The target was a tail fiber protein from Cleopatravirinae, or possibly one domain of it. The surface covered by the binder, a 115-residue nanobody, ran along a largely polar helix and across a hydrophobic patch to the edge of a β-strand. All structures and outcomes were computed by prediction, and none was measured in an assay.

Target sequence: MISIDQVPVELSKAKGKLDNAKSDLSAFDLNAPVDKVKVFIDCIDGWVLVEHAVLRALLVDEVNKAQAAFDELDELNTLLNNTLNDALKGK

Starting binder sequence: EVQLVESGGGLVQAGESLRLSCAASGSIFSNATMGWYRQPPGKQREGVAAIISGRIITYAESVKGRFAISKANAKNTVYLQMNSLRPEDTAVYYCKVDQGSDTYWGQGTQVTVSS

Predicted structure:
């Protein structure tokens, strides 16, 4: 649950997470596409090879989720600012 | 707050190796993205290698097979082993950490490779 006075803070956090998700995808794209990429898996305490396309799709999905979360908070923040401005100017 | 300190740079001959270290002060998430970037003289900063979300290793094409990134979680340290160095690897090397909504950069360490 998020209170109204925390919306600007959560929006700023969502922007940072979006930027970091985009940065992760950009870092992944440093290399030309290869067949497999080495991934660390916690539950086996080791590295495995995973298809490049699968990993890229996961990173794209993380960007899309972070974008959606940012957009939702941005819309909410805009609505709250408009409502506050109307209240301060009205009557 | 996290501060990053790079070390291990220096002047070497082509074909030699260097090992860069980036020690982090403060709390580092196990799923942080940690990476190395470099800025050659007169050029834009470019990515070299990264461990994305603590799990996925990637390299720039120009360094693949010669450089190896690794981390020591117990020491909050990321390493870059640079083998078969070439004059074109000459740059200031920077460490970067992304975690949560935050991004941190080190101050850089100079690597100079003479022919």
């Amino acid at each position: 649950m998020i209170s109204i006075d925390q919306v600007p803070v959560e929006l700023s956090k969502a922007k940072g997470k979006l930027d970091n998700a985009k940065s992760d995808l950009s870092a992944f794209d440093l290399n030309a596409p290869v067949d497999k990429v080495k991934v660390f898996i916690d539950c086996i305490d080791g590295w495995v090879l995973v298809e490049h396309a699968v990993l890229r799709a996961l990173l794209v999905d993380e960007v899309n989720k972070a974008q959606a979360a940012f957009d939702e908070l941005d819309e909410l923040n805009t609505l709250l600012n408009n409502t506050l401005n109307d209240a301060l100017k009205g009557k | 707050e996290v501060q990053l300190v790079e070390s291990g740079g220096g002047l070497v001959q082509a074909g030699e190796s260097l090992r860069l270290s980036c020690a982090a002060s403060g709390s580092i998430f196990s799923n942080a993205t940690m990476g190395w970037y470099r800025q050659p003289p007169g050029k834009q900063r470019e990515g070299v290698a990264a461990i994305i979300s603590g799990r996925i290793i990637t390299y720039a094409e120009s360094v693949k097979g010669r450089f190896a990134i690794s981390k020591a979680n117990a020491k909050n340290t990321v390493y870059l082993q640079m083998n078969s160095l070439r004059p074109e690897d000459t740059a200031v090397y920077y460490c970067k950490v992304d975690q949560g909504s935050d991004t941190y950069w080190g101050q850089g360490t100079q690597v100079t490779v003479s022919s």

Residues are numbered sequentially along each chain, not by an antibody scheme. In the starting model, the binder's CDR3 lay along the target helix from K13 to D24, and CDR1 touched D24. CDR2 reached from D24, A27 and F28 to the strand at K38 to F40, and also met W47 and L55. Every mutation was made in the binder, and each trial was compared with the parent sequence, meaning the best design up to that point.

## Trial 1: D98K

The predicted verdict on D98K was strongly detrimental. In CDR3, D98 had packed against target N20 and hydrogen-bonded to S23, while lying near the like-charged D24. Lysine might have been expected to relieve that repulsion, but the variant could not be placed reliably on the target. The short aspartate's fit may have mattered more than its charge.

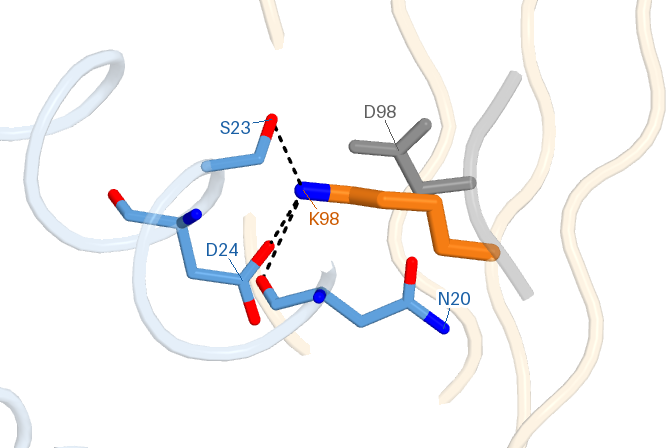
D98K beside target N20, S23 and D24, with the old side chain gray, the new one orange and target residues blue, as in all close-ups. Only one of the repeated predictions is pictured each time, with dashes for its possible hydrogen bonds; the text counts only contacts that most of the models share.

## Trial 2: R55V/I57D

The R55V/I57D variant was predicted to bind better and became the parent sequence. In CDR2, V55 kept the arginine's packing on target V39 and F40 and its backbone hydrogen bond to F40. I57 had bonded to the K38 backbone and packed on W47, whereas D57 only grazed N31 and W47. These contacts did not explain the gain, and neither mutation was tested alone.

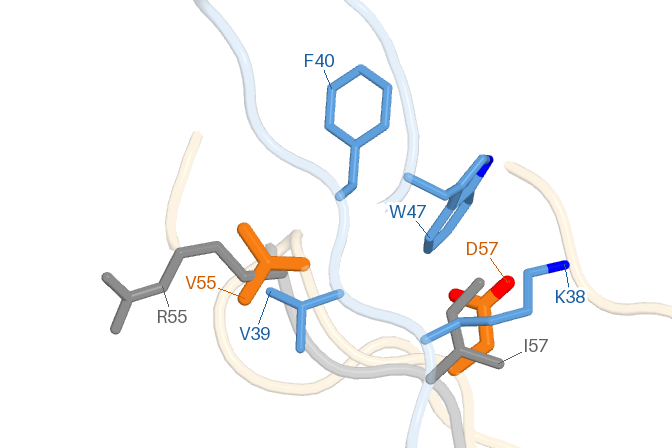
R55V/I57D with target K38, V39, F40 and W47.

## Trial 3: T33V/S101Q

For modelled binding, T33V/S101Q was highly detrimental, and no dependable complex emerged. T33 in CDR1 had packed on and hydrogen-bonded to target D24, while S101 in CDR3 had rested against K13 and G16. Valine resembles threonine but lacks the hydroxyl that suits a carboxylate. That loss, the longer glutamine, or both could have been responsible.

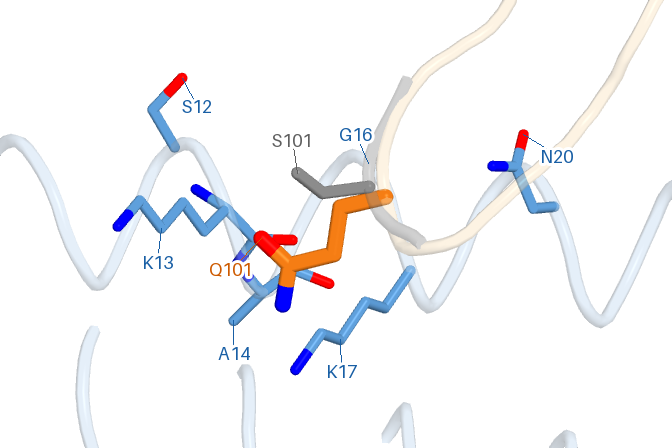
S101Q overlaid on the parent's pose, near target K13, G16, K17 and N20.

## Trial 4: V55D/S101T

Against the parent sequence, V55D/S101T was predicted to make a much poorer binder, with no well-defined position on the target. Aspartate put a charge where V55 had packed on the nonpolar target residues V39 and F40, a plausible penalty. Threonine also added a branch where S101 met K13 and G16, and the two effects could not be separated.

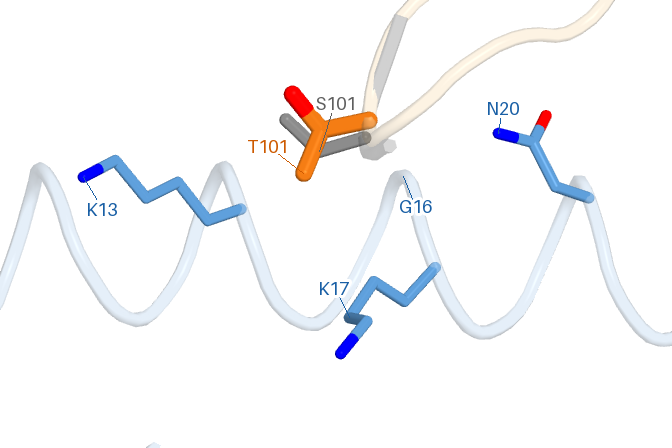
S101T with target K13, G16, K17 and N20.

## Trial 5: Q99K/S101Y

The computed call on Q99K/S101Y was worse. CDR3 position 99 only brushed target N20, whether as glutamine or lysine. Y101 kept the serine's packing on K13 and G16 and extended it to K17, so added contact did not ensure a better outcome. The new lysine may have been unfavorable near the target's K13 and K17, although the contacts did not show this.

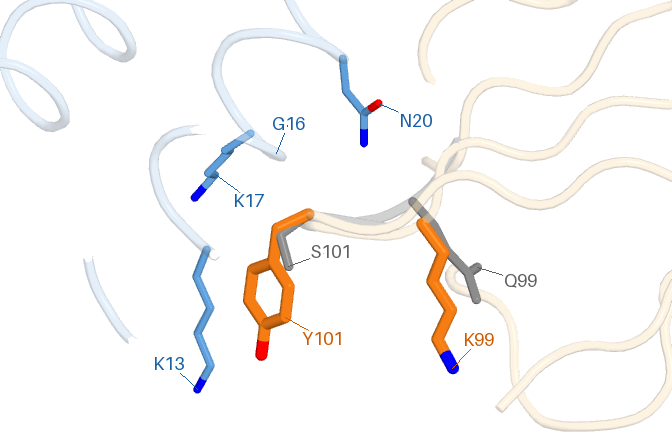
Q99K/S101Y with target K13, G16, K17 and N20.

## Trial 6: V55W/T58I

V55W/T58I was judged strongly detrimental to predicted binding, and its placement was uncertain. In the parent's CDR2, V55 had packed on target V39 and F40, while T58 had packed on A27 and hydrogen-bonded to its backbone and to N31. Isoleucine removed the hydroxyl, and both mutations added bulk, so crowding was a possible cause.

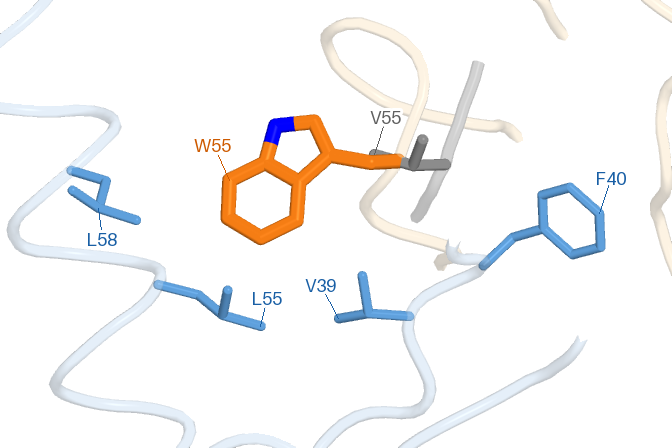
V55W with target V39, F40, L55 and L58.

## Trial 7: S101A

The S101A variant was expected to bind about as well as the parent sequence and was not carried forward. Alanine packed on target K13 and G16 just as serine had. The serine hydroxyl therefore appeared dispensable, and a methyl group seemed enough to rest against the helix at its glycine.

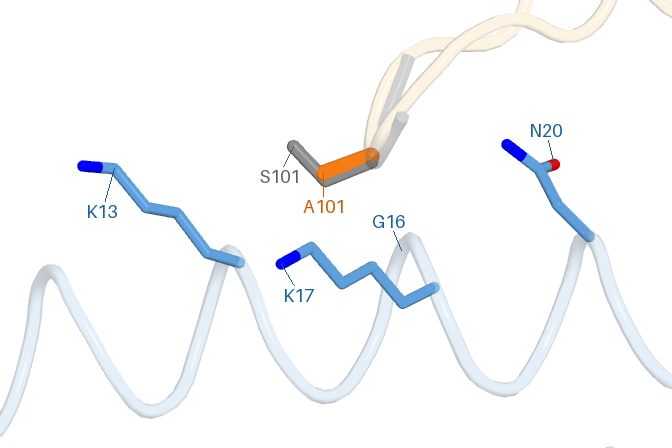
S101A with target K13, G16, K17 and N20.

## Trial 8: T58A

For predicted binding, T58A was beneficial, and the variant became the parent sequence. Alanine gave up the threonine's hydrogen bonds to the target A27 backbone and N31, making only light contact with A27, F28, L30 and N31. The neighboring binder residue D57, however, gained a backbone hydrogen bond to N31. The smaller side chain may have let CDR2 settle more favorably against the end of the helix.

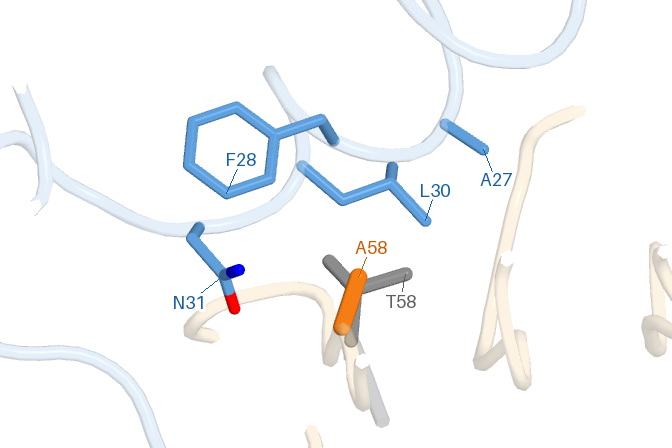
T58A with target A27, F28, L30 and N31.

## Trial 9: I52L/V55I

Relative to its parent, I52L/V55I was predicted to be a far poorer binder and yielded no credible complex. I52 in CDR2 had packed on target D24, A27 and F28, and V55 on V39 and F40. Both replacements stayed hydrophobic, which suggested that side-chain shape mattered at one or both sites.

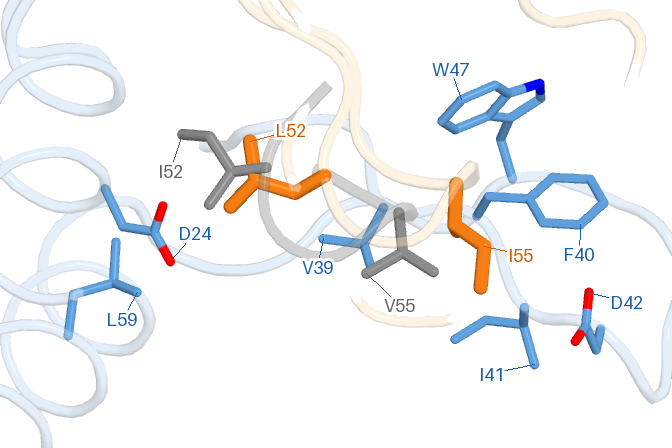
I52L/V55I overlaid on the parent's pose, near target D24, V39, F40, W47 and L59.

## Trial 10: T33N/K96L

The prediction for T33N/K96L was much worse, with the binding position unresolved. Binder T33 had hydrogen-bonded to target D24, and K96 in CDR3 to S23. Asparagine can donate a hydrogen bond but with different geometry, and leucine's side chain cannot donate one at all. Disturbing either link to the helix could have accounted for the loss.

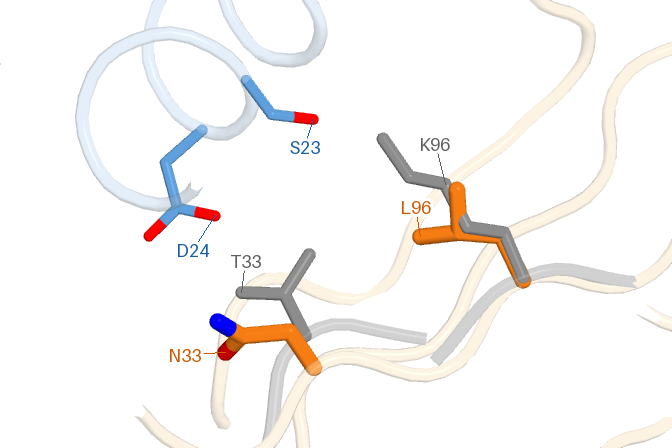
T33N/K96L overlaid on the parent's pose, near target S23 and D24.

## Trial 11: A50R/D57L

The computed verdict on A50R/D57L was severely detrimental, and no reliable pose was found. In CDR2, A50 had just reached target A27, while D57 had packed on W47 and bonded through its backbone to N31. Arginine may have been too large for the space by A27, but a cost from the leucine could not be excluded.

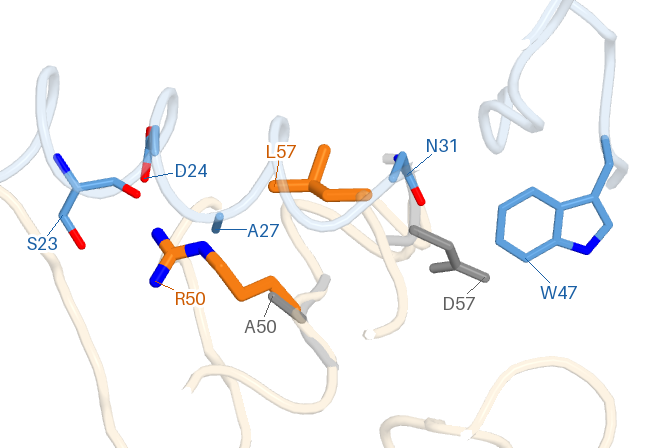
A50R/D57L overlaid on the parent's pose, near target S23, D24, A27, N31 and W47.

## Trial 12: I56F/Y59H

The I56F/Y59H variant was predicted to bind far worse. In CDR2, F56 retained the isoleucine's packing on target F28, V39 and L55 and also reached L59, while H59 kept the tyrosine's backbone bond to N31. Nearby, binder V55 lost its packing on F40, and D57 its packing on W47. The larger ring may have displaced the loop, although its effect was not isolated.

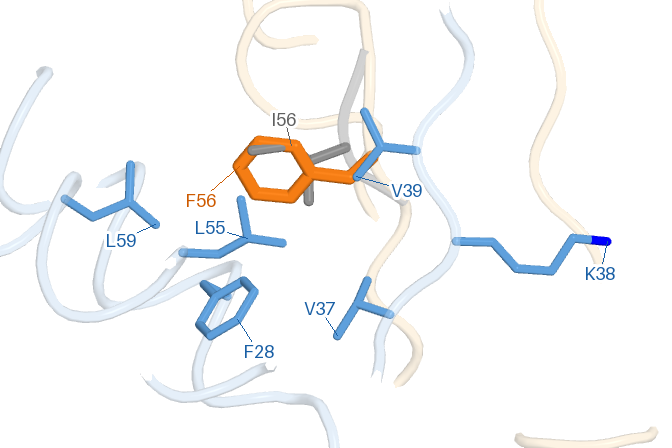
I56F with target F28, V37, K38, V39, L55 and L59.

## Trial 13: V55W/S101P

For modelled binding, V55W/S101P was very unfavorable. W55 preserved the backbone bond to target F40 and the packing on V39, but packed on L55 instead of F40. P101 made no steady contact where serine had met K13 and G16. Proline's constrained backbone may have reshaped CDR3, though tryptophan had now appeared in two poor variants and could have contributed.

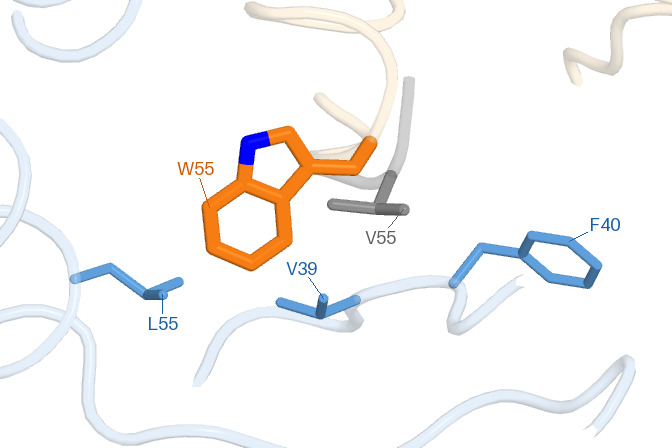
V55W with target V39, F40 and L55.

## Trial 14: V55D/I56N

Compared with the parent sequence, V55D/I56N was predicted to leave a much weaker binder, which could not be positioned with confidence. V55 and I56 had together covered target F28, V39, F40 and L55. Burying charged and polar groups against such a patch would cost them their hydration with little in return, a likely reason for the result.

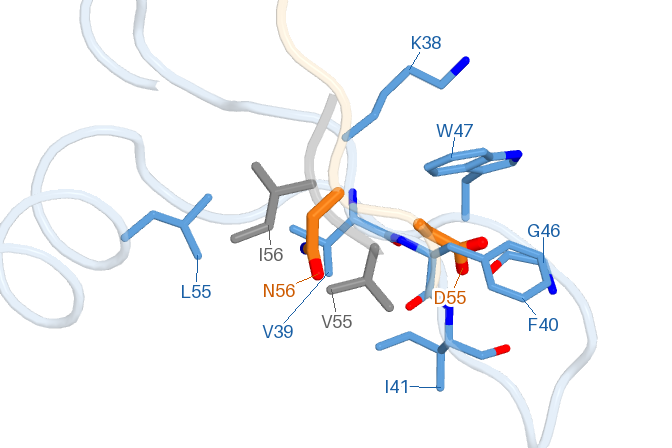
V55D/I56N overlaid on the parent's pose, near target K38, V39, F40, W47 and L55.

## Trial 15: D57G/T103E

The computed call on D57G/T103E was far worse, again without a trustworthy complex. D57 had packed on target W47 and made a backbone bond to N31, and T103 in CDR3 had hydrogen-bonded to N20. Glycine removed the packing side chain and may have loosened CDR2, while glutamate replaced a short hydroxyl with a longer, charged group. Either could have done the damage.

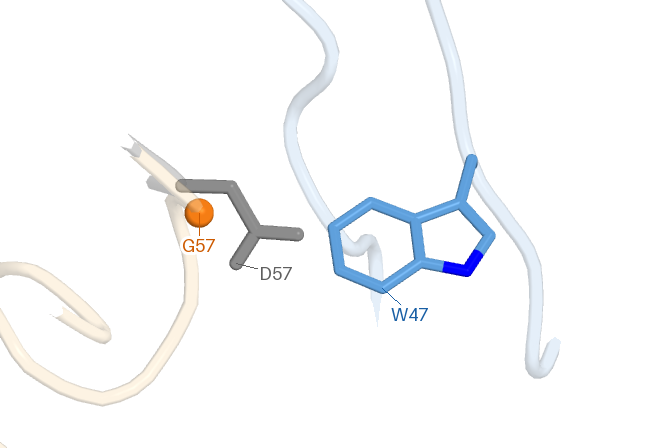
D57G overlaid on the parent's pose, near target W47.

## Trial 16: V55Y/Y59F

V55Y/Y59F was judged inconsequential for predicted binding and was not retained. Y55 reproduced the valine's packing on target V39 and F40 and its backbone bond to F40. F59 kept the backbone bond to N31, although binder I56 lost its packing on V39. Position 55 could apparently accept an aromatic ring in this pairing, so size alone did not explain the tryptophan variants.

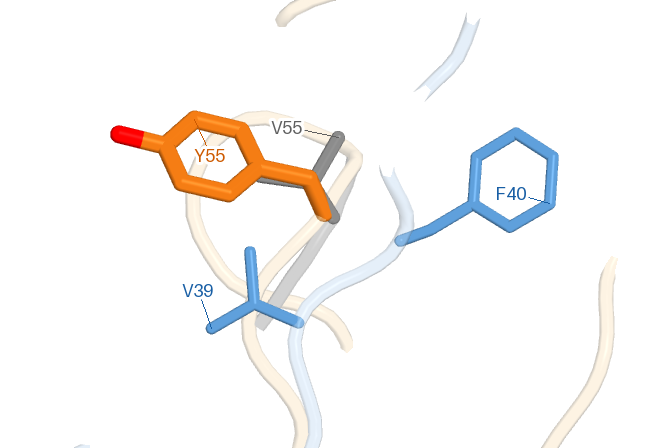
V55Y with target V39 and F40.

## Trial 17: I52V

The I52V variant was predicted to bind about the same, leaving the parent sequence unchanged. Valine maintained the packing on target D24, A27 and F28 and also contacted L59. It shares isoleucine's β-branch, which the leucine of trial 9 lacked. That shape may suit the site, although leucine was never tested alone.

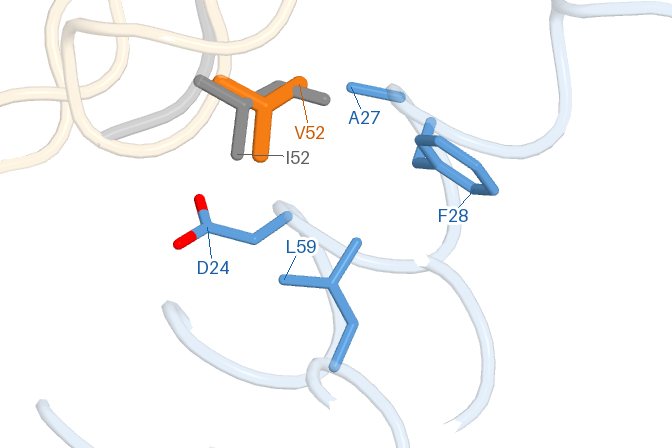
I52V with target D24, A27, F28 and L59.

## Trial 18: F29S/Y59S

For predicted binding, F29S/Y59S was beneficial, and both mutations were kept. Position 29 in CDR1 had no steady target contact before or after, and S59 retained the backbone bond to target N31. Binder D57 gained packing on K38, while I56 lost packing on V39. Removing an aromatic side chain may have allowed CDR2 to shift, but the gain could not be assigned to either mutation.

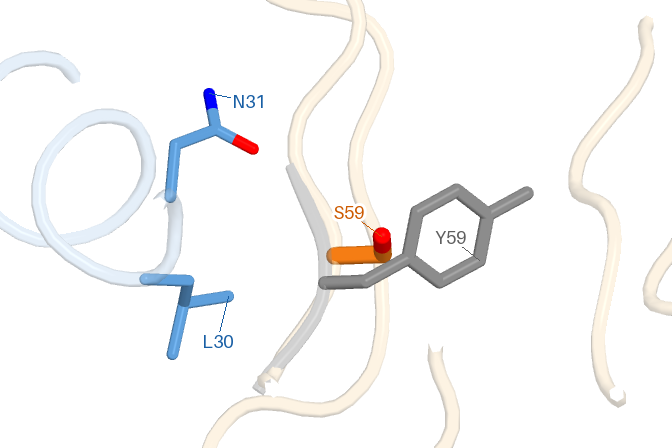
Y59S with target L30 and N31.

## The final design

The best design carried F29S/R55V/I57D/T58A/Y59S. It was predicted to bind far better than the starting sequence, and its interface was modelled with confidence.

Final binder sequence: EVQLVESGGGLVQAGESLRLSCAASGSISSNATMGWYRQPPGKQREGVAAIISGVIDASAESVKGRFAISKANAKNTVYLQMNSLRPEDTAVYYCKVDQGSDTYWGQGTQVTVSS

In this model, binder D57 made backbone hydrogen bonds to target N31 and K38 and packed on K38 and W47. Framework K64 formed a salt bridge with target D35, which also lay close to the binder's like-charged E61.

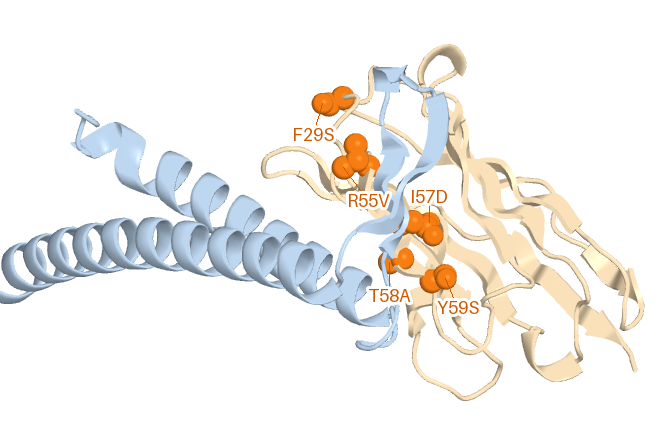
The final complex, with the target pale blue, the binder pale orange and side chains that differ from the start shown as orange spheres.

## What the predictions favored

Along the target helix, the predictions favored retaining the binder's polar contacts: T33 with D24, K96 with S23, and D98, T103 and the backbone of G100 and D102 with N20. Serine or alanine served at position 101, against K13 and G16.

The hydrophobic patch suited compact, nonpolar CDR2 side chains: isoleucine or valine at binder position 52 against A27 and F28, and isoleucine at 56 against F28 and L55. Position 55 needed to pack on V39 and bond to the F40 backbone, which valine did and tyrosine could also do. Aspartate at 57, alanine at 58 and serine at 59 accompanied backbone bonds to N31 and K38. Of the retained mutations, only T58A was shown to help on its own.

The clearest change to avoid was lysine at binder position 98. Variants also fared poorly with aspartate or tryptophan at 55, asparagine or phenylalanine at 56, arginine at 50, larger residues or proline at 101, or replacements of T33, K96 or T103. Because those mutations came in pairs, the predictions disfavored the combinations without establishing the cost of each.